Improving a nanobody against a fibrinogen C-terminal domain

The target is a vertebrate fibrinogen C-terminal domain-containing protein.

Target sequence: MIDRPGETLAVVVALMKASTPQVFLRRQNGKLEFFRNWKSYTAGFGNMSDEFWLGLSNLQKITSLGHYELRVDLRDNGESAYAQYDKFTLAEPRTRYKVYLGAYSGTAGDSMSYHQGRPFSTYDNDNDIAVTNCALSYKGAFWYKNCHRVNLMGKYGDSSHSKGINWFHWKGHEHSIEFAEMKIRPANFNNLESRKK

Starting nanobody, numbered sequentially along the chain: QVQLQESGGGLVQPGGSLRLSCIASGRTFELWIMGWFRQVPGKERTFVSGILLESGMAYYVNSVKGRFTISRDRAKNTVYLQMNSLKPEDTAVYYCAAVDSDTLKTYWGQGTQVTVSS

The predicted pose of the binder on its target:
Amino acid sequence: MIDRPGETLAVVVALMKASTPQVFLRRQNGKLEFFRNWKSYTAGFGNMSDEFWLGLSNLQKITSLGHYELRVDLRDNGESAYAQYDKFTLAEPRTRYKVYLGAYSGTAGDSMSYHQGRPFSTYDNDNDIAVTNCALSYKGAFWYKNCHRVNLMGKYGDSSHSKGINWFHWKGHEHSIEFAEMKIRPANFNNLESRKK
Amino acid sequence: QVQLQESGGGLVQPGGSLRLSCIASGRTFELWIMGWFRQVPGKERTFVSGILLESGMAYYVNSVKGRFTISRDRAKNTVYLQMNSLKPEDTAVYYCAAVDSDTLKTYWGQGTQVTVSS
């Protein structure tokens, strides 16, 4: 039986019970360790009802099946902010999952565009452009450059410079954000939402 | 080149249990996600449960949460659906589905009948 790409996407969405938007990272309480190796970040880890990372391999396959936007929601000390990018794609594994983003909108400030086109790094797979290993130095994982303006996989509650859960243009590098989610949604989400009526 | 074979369906009383199996054969080392759908005559096939094979992350439709458990045995290329506290509304043909990680093609089994009748 020959499948069309759109039909496979519908099956994947159903099998993951992916409501729109699909969360692929959540930080909220610090119970889960996020300083993990390449294999873990590729496969995913944690509990979807609490803290988790969906996995680079899974995220890349999903974004290859359709057109997605990125949404980031942040909460801290009673304040909320968000960032939105009207395109979100991960490149193939051989590129180490380079991230490609569309145009920014939101209230958190555009910290994510600093990371445009960067491959993903973990402490045991260093793909940044710094002289040091960013993932090892900051005990995290991300699409590091030299090193970051976003560090959502950083150490929960760590106020040390650049080691915490940071969104530079919102709270700087010396404040760890208490809640963060990264999500994807289909680019035509508003049209799909109105059809549900 | 993946073939899926479901088994374990049958007739049970309300409150009973069944365990469905889905065995994948062929080029199965490349499977990404597997799961279960069900279909009542005259209605569309609907999602029941899914599992990411590498991580083991599992997904459920709300109506089966707490009653059904999906699991996998990667060595046997098999996915199981343990169905407890069965209700008449669980009566359907249950289909196994799988998606290949390389080709992103979807494969379907032939289905197994589950009937929950007082």
């Amino acid at each position: 039986m020959i499948d069309r790409p759109g039909e496979t996407l519908a099956v994947v969405v159903a099998l993951m019970k992916a409501s729109t938007p699909q969360v692929f990272l959540r930080r909220q309480n610090g119970k889960l360790e996020f300083f993990r190796n390449w294999k873990s970040y590729t496969a995913g880890f944690g509990n979807m009802s609490d803290e988790f990372w969906l996995g680079l391999s899974n995220l890349q396959k999903i974004t290859s099946l359709g057109h997605y936007e990125l949404r980031v929601d942040l909460r801290d000390n009673g304040e909320s902010a968000y960032a939105q990018y009207d395109k979100f794609t991960l490149a193939e594994p051989r590129t180490r999952y380079k991230v490609y983003l569309g145009a920014y909108s939101g209230t958190a400030g555009d910290s994510m565009s600093y990371h445009q086109g960067r491959p993903f790094s973990t402490y045991d797979n260093d793909n940044d452009i710094a002289v040091t290993n960013c993932a090892l130095s900051y005990k995290g994982a991300f699409w590091y450059k030299n090193c970051h303006r976003v560090n959502l996989m950083g150490k929960y509650g760590d106020s040390s410079h650049s080691k915490g859960i940071n969104w530079f243009h919102w709270k700087g590098h010396e404040h760890s954000i208490e809640f963060a989610e990264m999500k994807i949604r289909p680019a035509n989400f508003n049209n799909l939402e109105s059809r549900k009526k | 080149q993946v073939q899926l074979q479901e088994s374990g369906g049958g007739l049970v009383q309300p409150g009973g249990s069944l365990r469905l199996s889905c065995i994948a054969s062929g080029r199965t080392f490349e499977l990404w996600i597997m799961g279960w759908f069900r279909q009542v005559p005259g209605k569309e096939r609907t999602f029941v449960s899914g599992i990411l094979l590498e991580s083991g992350m599992a997904y459920y439709v709300n109506s089966v949460k707490g009653r059904f458990t999906i699991s996998r045995d990667r060595a046997k290329n098999t996915v199981y659906l343990q169905m407890n506290s069965l209700k008449p509304e669980d009566t359907a043909v249950y289909y196994c589905a799988a998606v290949d990680s390389d080709t992103l093609k979807t494969y379907w089994g032939q289905g197994t009948q589950v009937t929950v009748s007082s």

Every structure and every effect on binding described here comes from computation, not from experiment.

The first mutant makes two changes in the binder, W32→S and Y59→V. In CDR1, W32 rests against target V12, N58, K61 and I62 and hydrogen-bonds to N58, while Y59 in CDR2 touches target M16 and M48. The pair is predicted to hurt badly, so the starting design remains the baseline, the best design so far. No reliable complex emerges. Shrinking two aromatic side chains probably removes too much contact, though their effects cannot be separated.

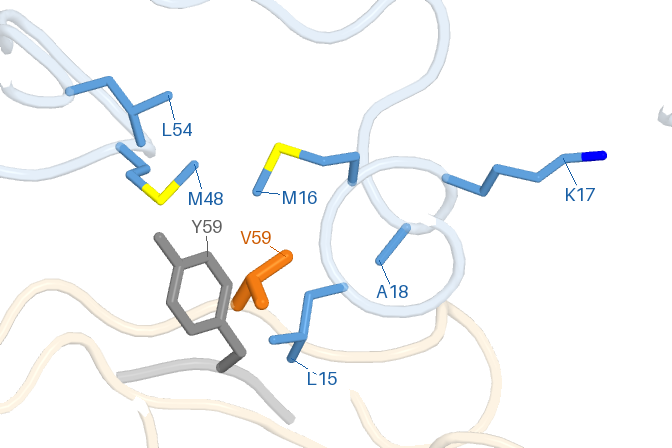
Y59→V near target L15, M16 and M48, with the old side chain in gray, the new one in orange and target residues in blue. Here and below, any dashes link polar atoms that lie close in one sampled model; the text goes by what most predictions agree on, which may be fewer bonds.

Next come G35→P and S55→D, at binder positions that only graze the target, the former at L15 and the latter at A43 and G44. Set against the baseline, this combination falls far short in the prediction. Its placement on the target is uncertain. Proline may distort the nanobody's strand, or aspartate may be costly to shield from water.

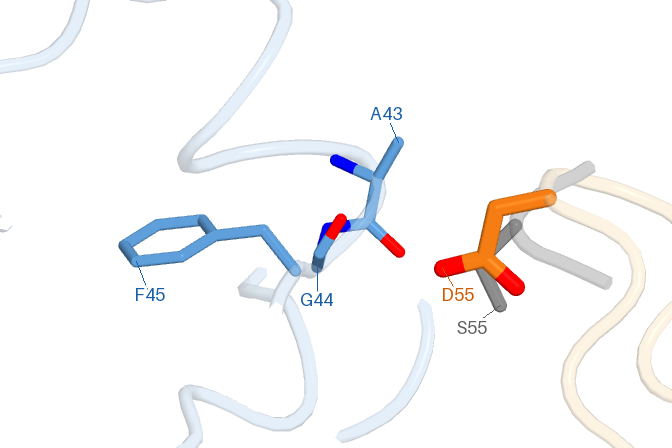
S55→D, laid onto the earlier design's pose, beside target A43, G44 and F45.

The I33→L change reshapes a CDR1 side chain that lies against target L15. If tested, it is expected to come out ahead, and it becomes the baseline. L33 only brushes target V11 and L15, but binder F47 now reaches target A18. Binder W32 loses its packing against target N58, and binder T106 loses a backbone hydrogen bond to target D3. The nanobody may settle a little differently, but the contacts do not clearly explain the gain.

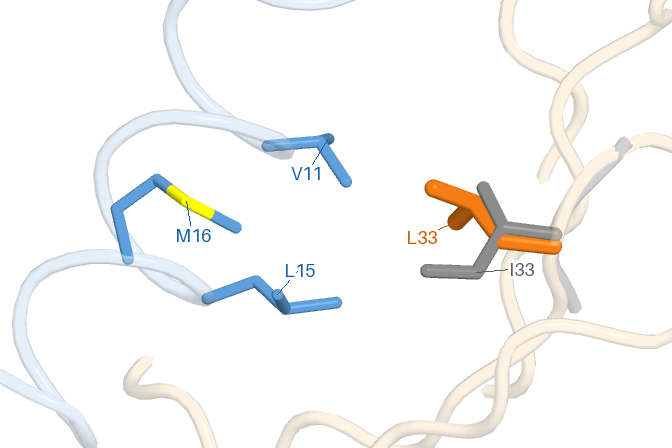
I33→L among target V11, L15 and M16.

L33→Y is paired with S55→D. Both old residues make only glancing contact, L33 with target V11 and L15, and S55 with target A43 and G44. This variant is predicted to be a much weaker binder than the baseline. It has no dependable bound structure. Tyrosine may be too bulky beside the target helix, although the aspartate could also be responsible.

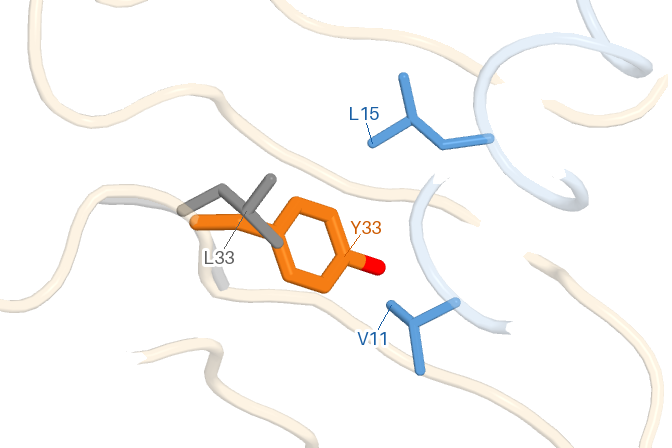
L33→Y, superimposed on the earlier design's pose, next to target V11 and L15.

Two CDR2 changes follow, M57→A and Y59→F. M57 lies in a largely hydrophobic patch formed by target G44, F45, M48, F52 and L54. Y59 now meets target L15, M16, S19, Q22 and M48 and hydrogen-bonds to Q22. In the model, the changes seem to do considerable harm. A57 reaches only target M48, and F59 loses target M16 and the hydrogen bond. Both the vacated patch and the missing hydroxyl plausibly contribute.

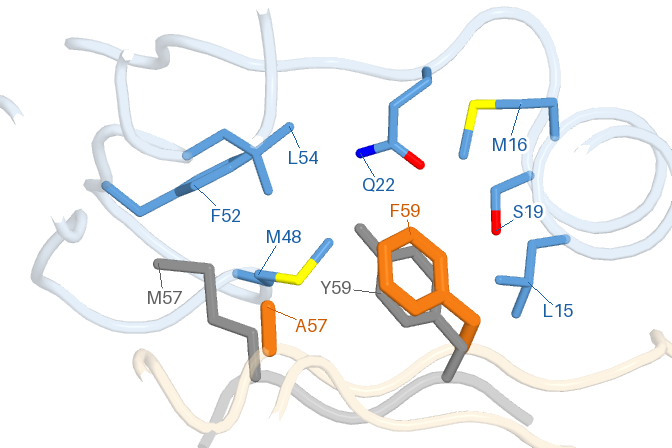
Y59→F and M57→A with target M16, Q22, M48, F52 and L54.

W32→F replaces an indole that touches target V12, K61, I62 and L65 and hydrogen-bonds to N58. Its computed standing is far below the baseline. Of those partners, phenylalanine keeps only K61, and new contacts elsewhere, such as binder L33 with target M16, do not compensate. Aromatic character alone appears insufficient, since the smaller ring spans less surface and has no hydrogen-bond donor.

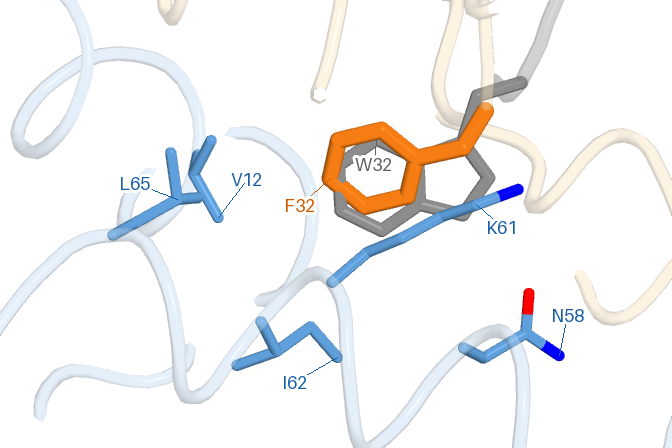
W32→F facing target V12, N58, K61, I62 and L65.

Another mutant combines W32→L with M57→L. W32 bridges the target helices carrying V12 and I62, and M57 occupies the patch around target F45 and F52. In a test, the mutant would be expected to trail the baseline by a wide margin. The model cannot place it with confidence. Retaining hydrophobicity is apparently not enough at one or both positions.

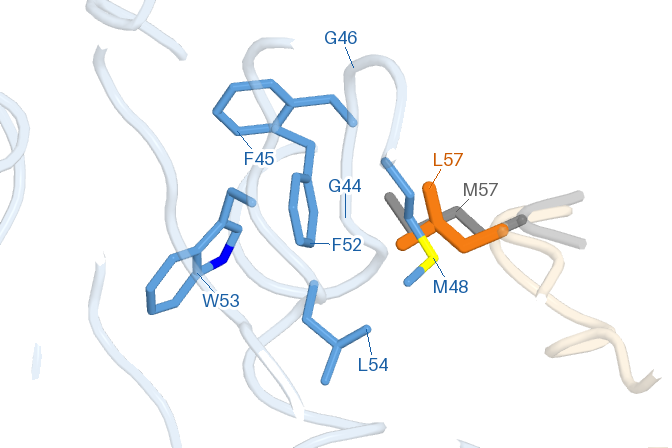
M57→L beside target F45, M48, F52 and L54.

The next changes are S55→A and L104→F. S55 skims target A43 and G44, while L104 in CDR3 touches target K61 and L65 and hydrogen-bonds through its backbone to T8. This variant is a stronger predicted binder, and both changes enter the baseline. A55 sits against target G44, and F104 keeps the leucine's contacts while also packing against target T8. The backbone hydrogen bond of binder T106 moves from target T8 to D3. Closer nonpolar packing is a likely reason, but neither change can be credited alone.

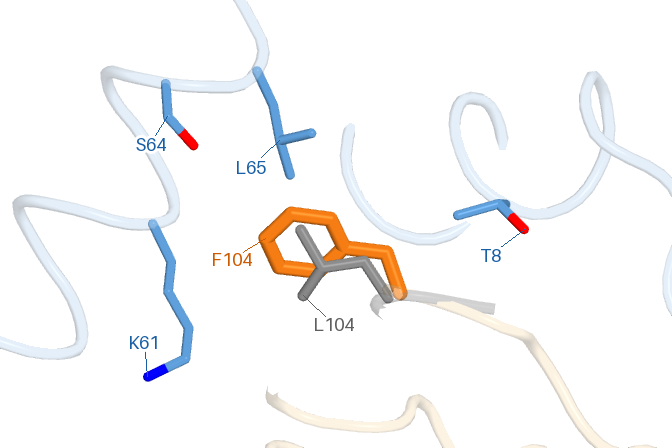
L104→F with target T8, K61, S64 and L65.

On its own, Y59→F removes the hydroxyl from a residue that hydrogen-bonds to target Q22 and also touches L15, M16, S19 and M48. The change seems to hurt predicted binding. F59 loses target M16 and Q22, and binder W32 slips away from target V12, suggesting that the hydroxyl helps seat the ring. The loss is smaller than when M57→A came with it, which hints that the methionine matters too, although the baselines differ.

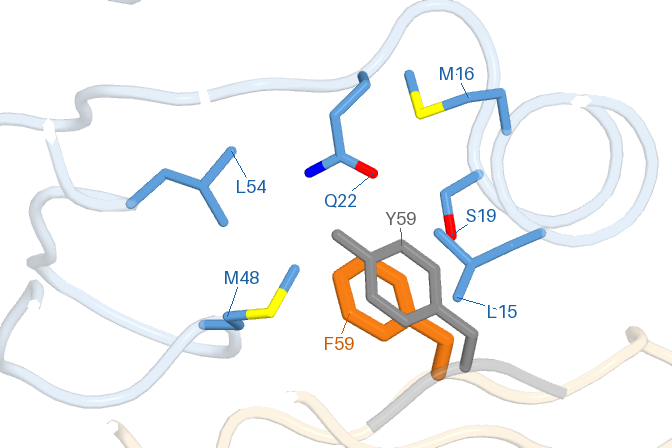
Y59→F near target L15, M16, S19, Q22 and M48.

In CDR3, S101→G comes together with T106→E. S101 scarcely meets target K61, and T106 makes a backbone hydrogen bond to target D3. This pair outperforms the baseline in the calculation and is carried forward. G101 remains marginal, whereas E106 lies along target T8, L9, A10 and V11 and hydrogen-bonds to the backbone of A10 and V11. Binder V99 gains contact with target V11, though binder F104 loses its hydrogen bond to target T8. The glutamate probably caps the start of a target helix, where free backbone NH groups suit a negative charge. The glycine may also contribute.

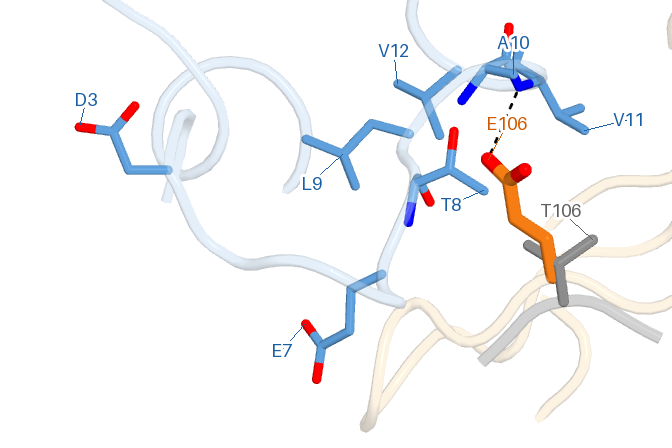
T106→E alongside target D3, T8, L9, A10 and V11.

Y59→F and E106→N alter the binder side chains that hydrogen-bond to target Q22 and to the backbone of target A10 and V11, respectively. If tested, the mutant is expected to finish behind the baseline. F59 retains only target L15 and M48. N106 touches target T8 and V11 and bonds to the T8 backbone instead. Asparagine, shorter and neutral, may be a poorer cap, but the missing tyrosine hydroxyl could also explain the decline.

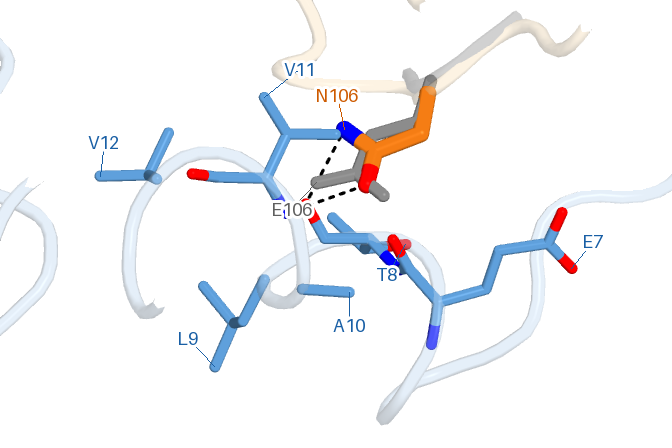
E106→N beside target T8, A10 and V11.

E106→I changes only the glutamate that runs along target T8 to V11. The variant is modelled as a weaker binder than the baseline. Isoleucine touches target E7, T8 and V11 without hydrogen bonds, and binder V99 and W108 both lose target V11. This isolates the value of E106 and suggests that nonpolar packing cannot replace the helix cap.

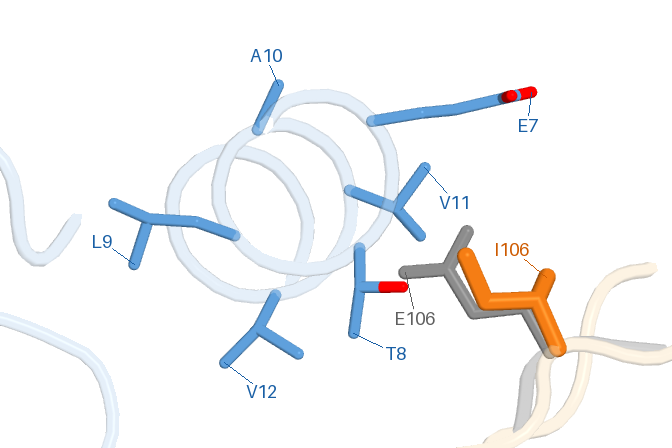
E106→I with target E7, T8, A10 and V11.

W32→L and F104→L replace two binder rings that share target K61 and L65, with W32 also reaching V12, I62 and N58. The changes appear to damage predicted binding severely. No trustworthy arrangement is found, so the new contacts are unknown. Two leucines may cover too little of this helical surface.

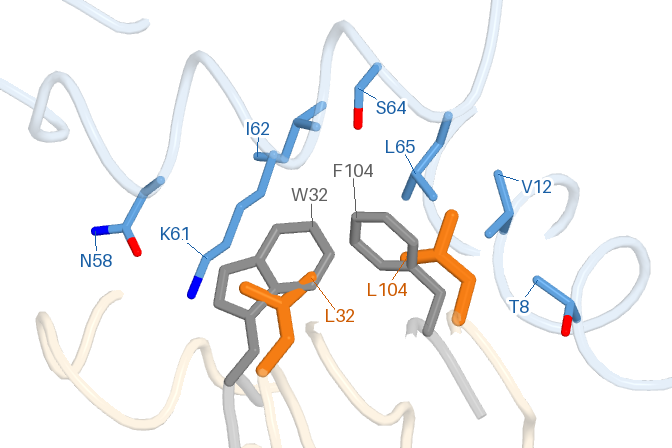
W32→L and F104→L around target V12, N58, K61, I62 and L65.

W32→Y puts a different polar aromatic where tryptophan contacts target V12, K61, I62 and L65 and bonds to N58. Compared with the baseline, it is computed to underperform greatly. Tyrosine touches only target K61, as phenylalanine did. Its hydroxyl does not recover the hydrogen bond, so the indole's shape and the position of its NH probably both matter.

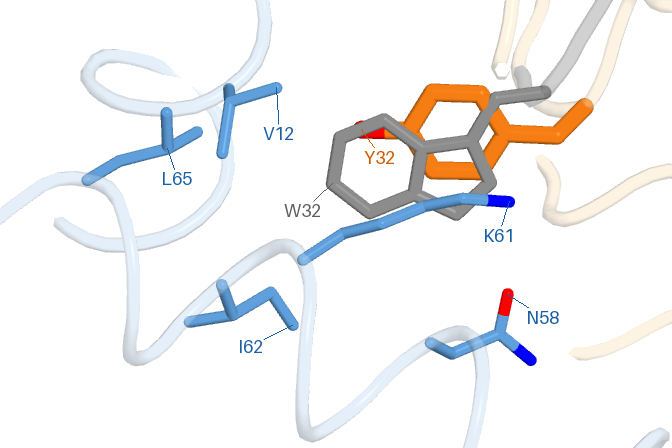
W32→Y facing target V12, N58, K61, I62 and L65.

M57→I is combined with E106→T. M57 contacts target F45, M48, F52 and L54, and E106 bonds to the backbone of target A10 and V11. Put to a test, this mutant is predicted to land far behind the baseline. I57 keeps only target M48 and L54. T106 bonds to target D3 and T8 instead of the helix start, and binder F104 regains target T8. Poorer reach by the branched isoleucine likely adds to the loss of the cap.

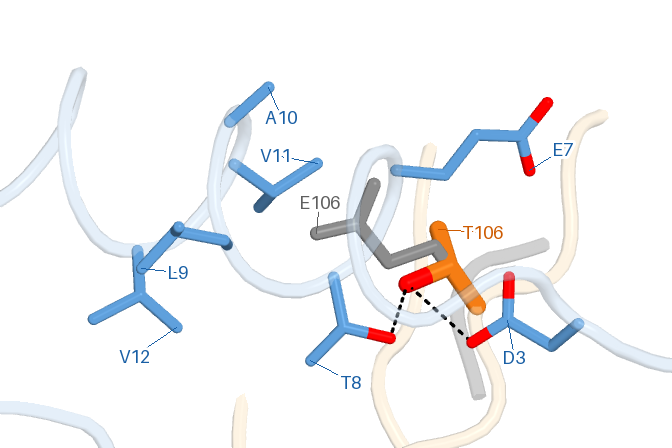
E106→T near target D3, T8, A10 and V11.

In CDR2, L52→Q accompanies Y59→S. L52 leans on target N58, and Y59 spans target L15, M16, S19, Q22 and M48. The variant is a far weaker binder in the prediction. Q52 touches target M16 and hydrogen-bonds to N58, while S59 touches target K17 and bonds to the L15 backbone. Neighboring contacts rearrange, with binder W32 losing target L65. The new hydrogen bonds apparently cannot repay the lost packing.

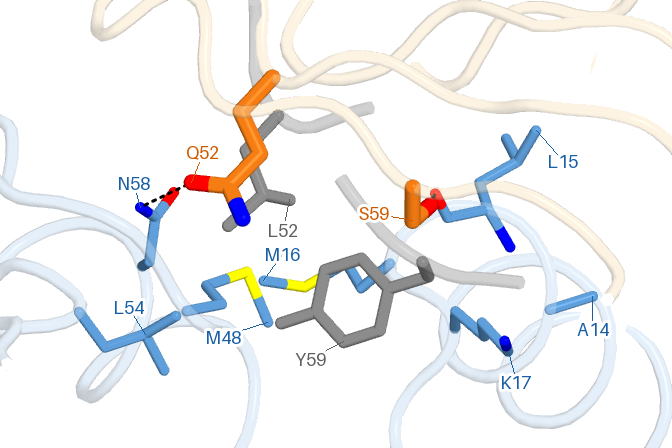
Y59→S and L52→Q among target L15, M16, K17, M48 and N58.

Y59→F is now tried alone on the baseline carrying G101 and E106, where the tyrosine still bonds to target Q22. The change again seems to hurt modelled binding. Here F59 stays against target L15, S19, Q22 and M48, but loses M16 and the hydrogen bond. Those two losses recur in every phenylalanine mutant at this position, making them the likeliest cause.

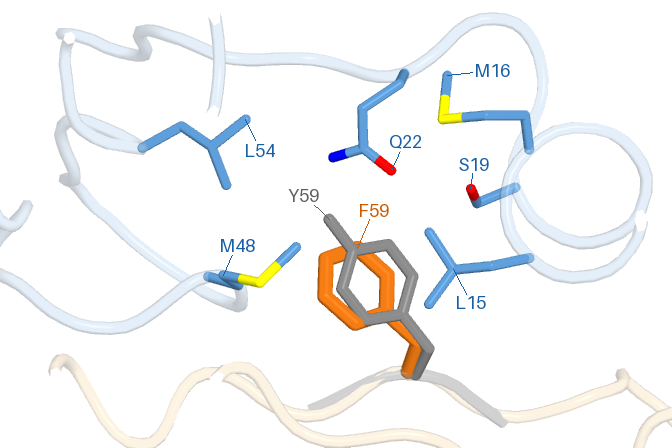
Y59→F surrounded by target L15, M16, S19, Q22 and M48.

Y59→K is paired with A97→P. Y59 sits among target L15, M16, S19, Q22 and M48, while A97 in CDR3 just brushes target V11. This set ranks below the baseline in the calculation. K59 hydrogen-bonds to target S19, Q22 and the L15 backbone but gives up M16 and M48. P97 presses against target V11, and binder A55 loses target G44. Extra polar bonds may not replace a ring lying against the methionines, though the proline's share is unknown.

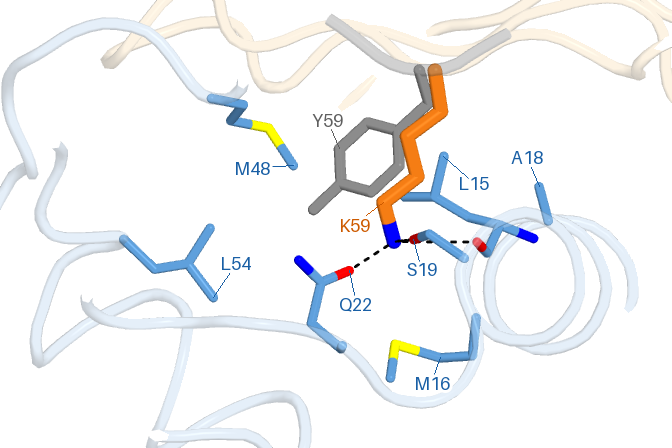
Y59→K with target L15, M16, S19, Q22 and M48.

The best design overall carries I33→L, S55→A, S101→G, L104→F and T106→E. It is predicted to bind far better than the starting nanobody, and its interface is modelled with confidence.

Final sequence: QVQLQESGGGLVQPGGSLRLSCIASGRTFELWLMGWFRQVPGKERTFVSGILLEAGMAYYVNSVKGRFTISRDRAKNTVYLQMNSLKPEDTAVYYCAAVDGDTFKEYWGQGTQVTVSS

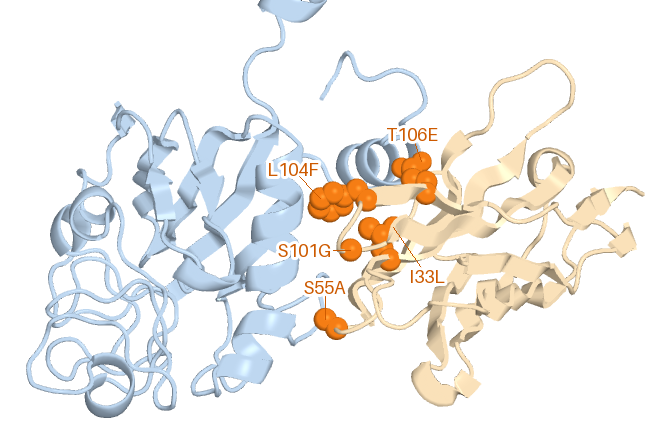
The whole final complex, with the target in pale blue, the binder in pale orange and side chains that differ from the start as orange spheres.

Against this target, the predictions favor broad hydrophobic contact secured by well-placed hydrogen bonds. They favor tryptophan at binder position 32, spanning target V12, K61, I62 and L65 and bonding to N58. At 59 they favor tyrosine, which both lies against target M16 and M48 and bonds to Q22. Glutamate at 106 suits the exposed backbone of target A10 and V11. A long, flexible methionine at 57 appears to suit the patch at target F45, M48, F52 and L54, although it is never changed alone.

Around these anchors, the predictions prefer leucine at binder position 33 and, as a pair, alanine at 55 and phenylalanine at 104, while framework F37 and F47 cover the target helix from V11 to A18. They disfavor smaller rings at 32, removing the hydroxyl or ring at 59, and uncharged replacements at 106. Mutants containing aspartate at 55, tyrosine at 33 or a new proline also fare poorly, though each of these is seen only alongside another change.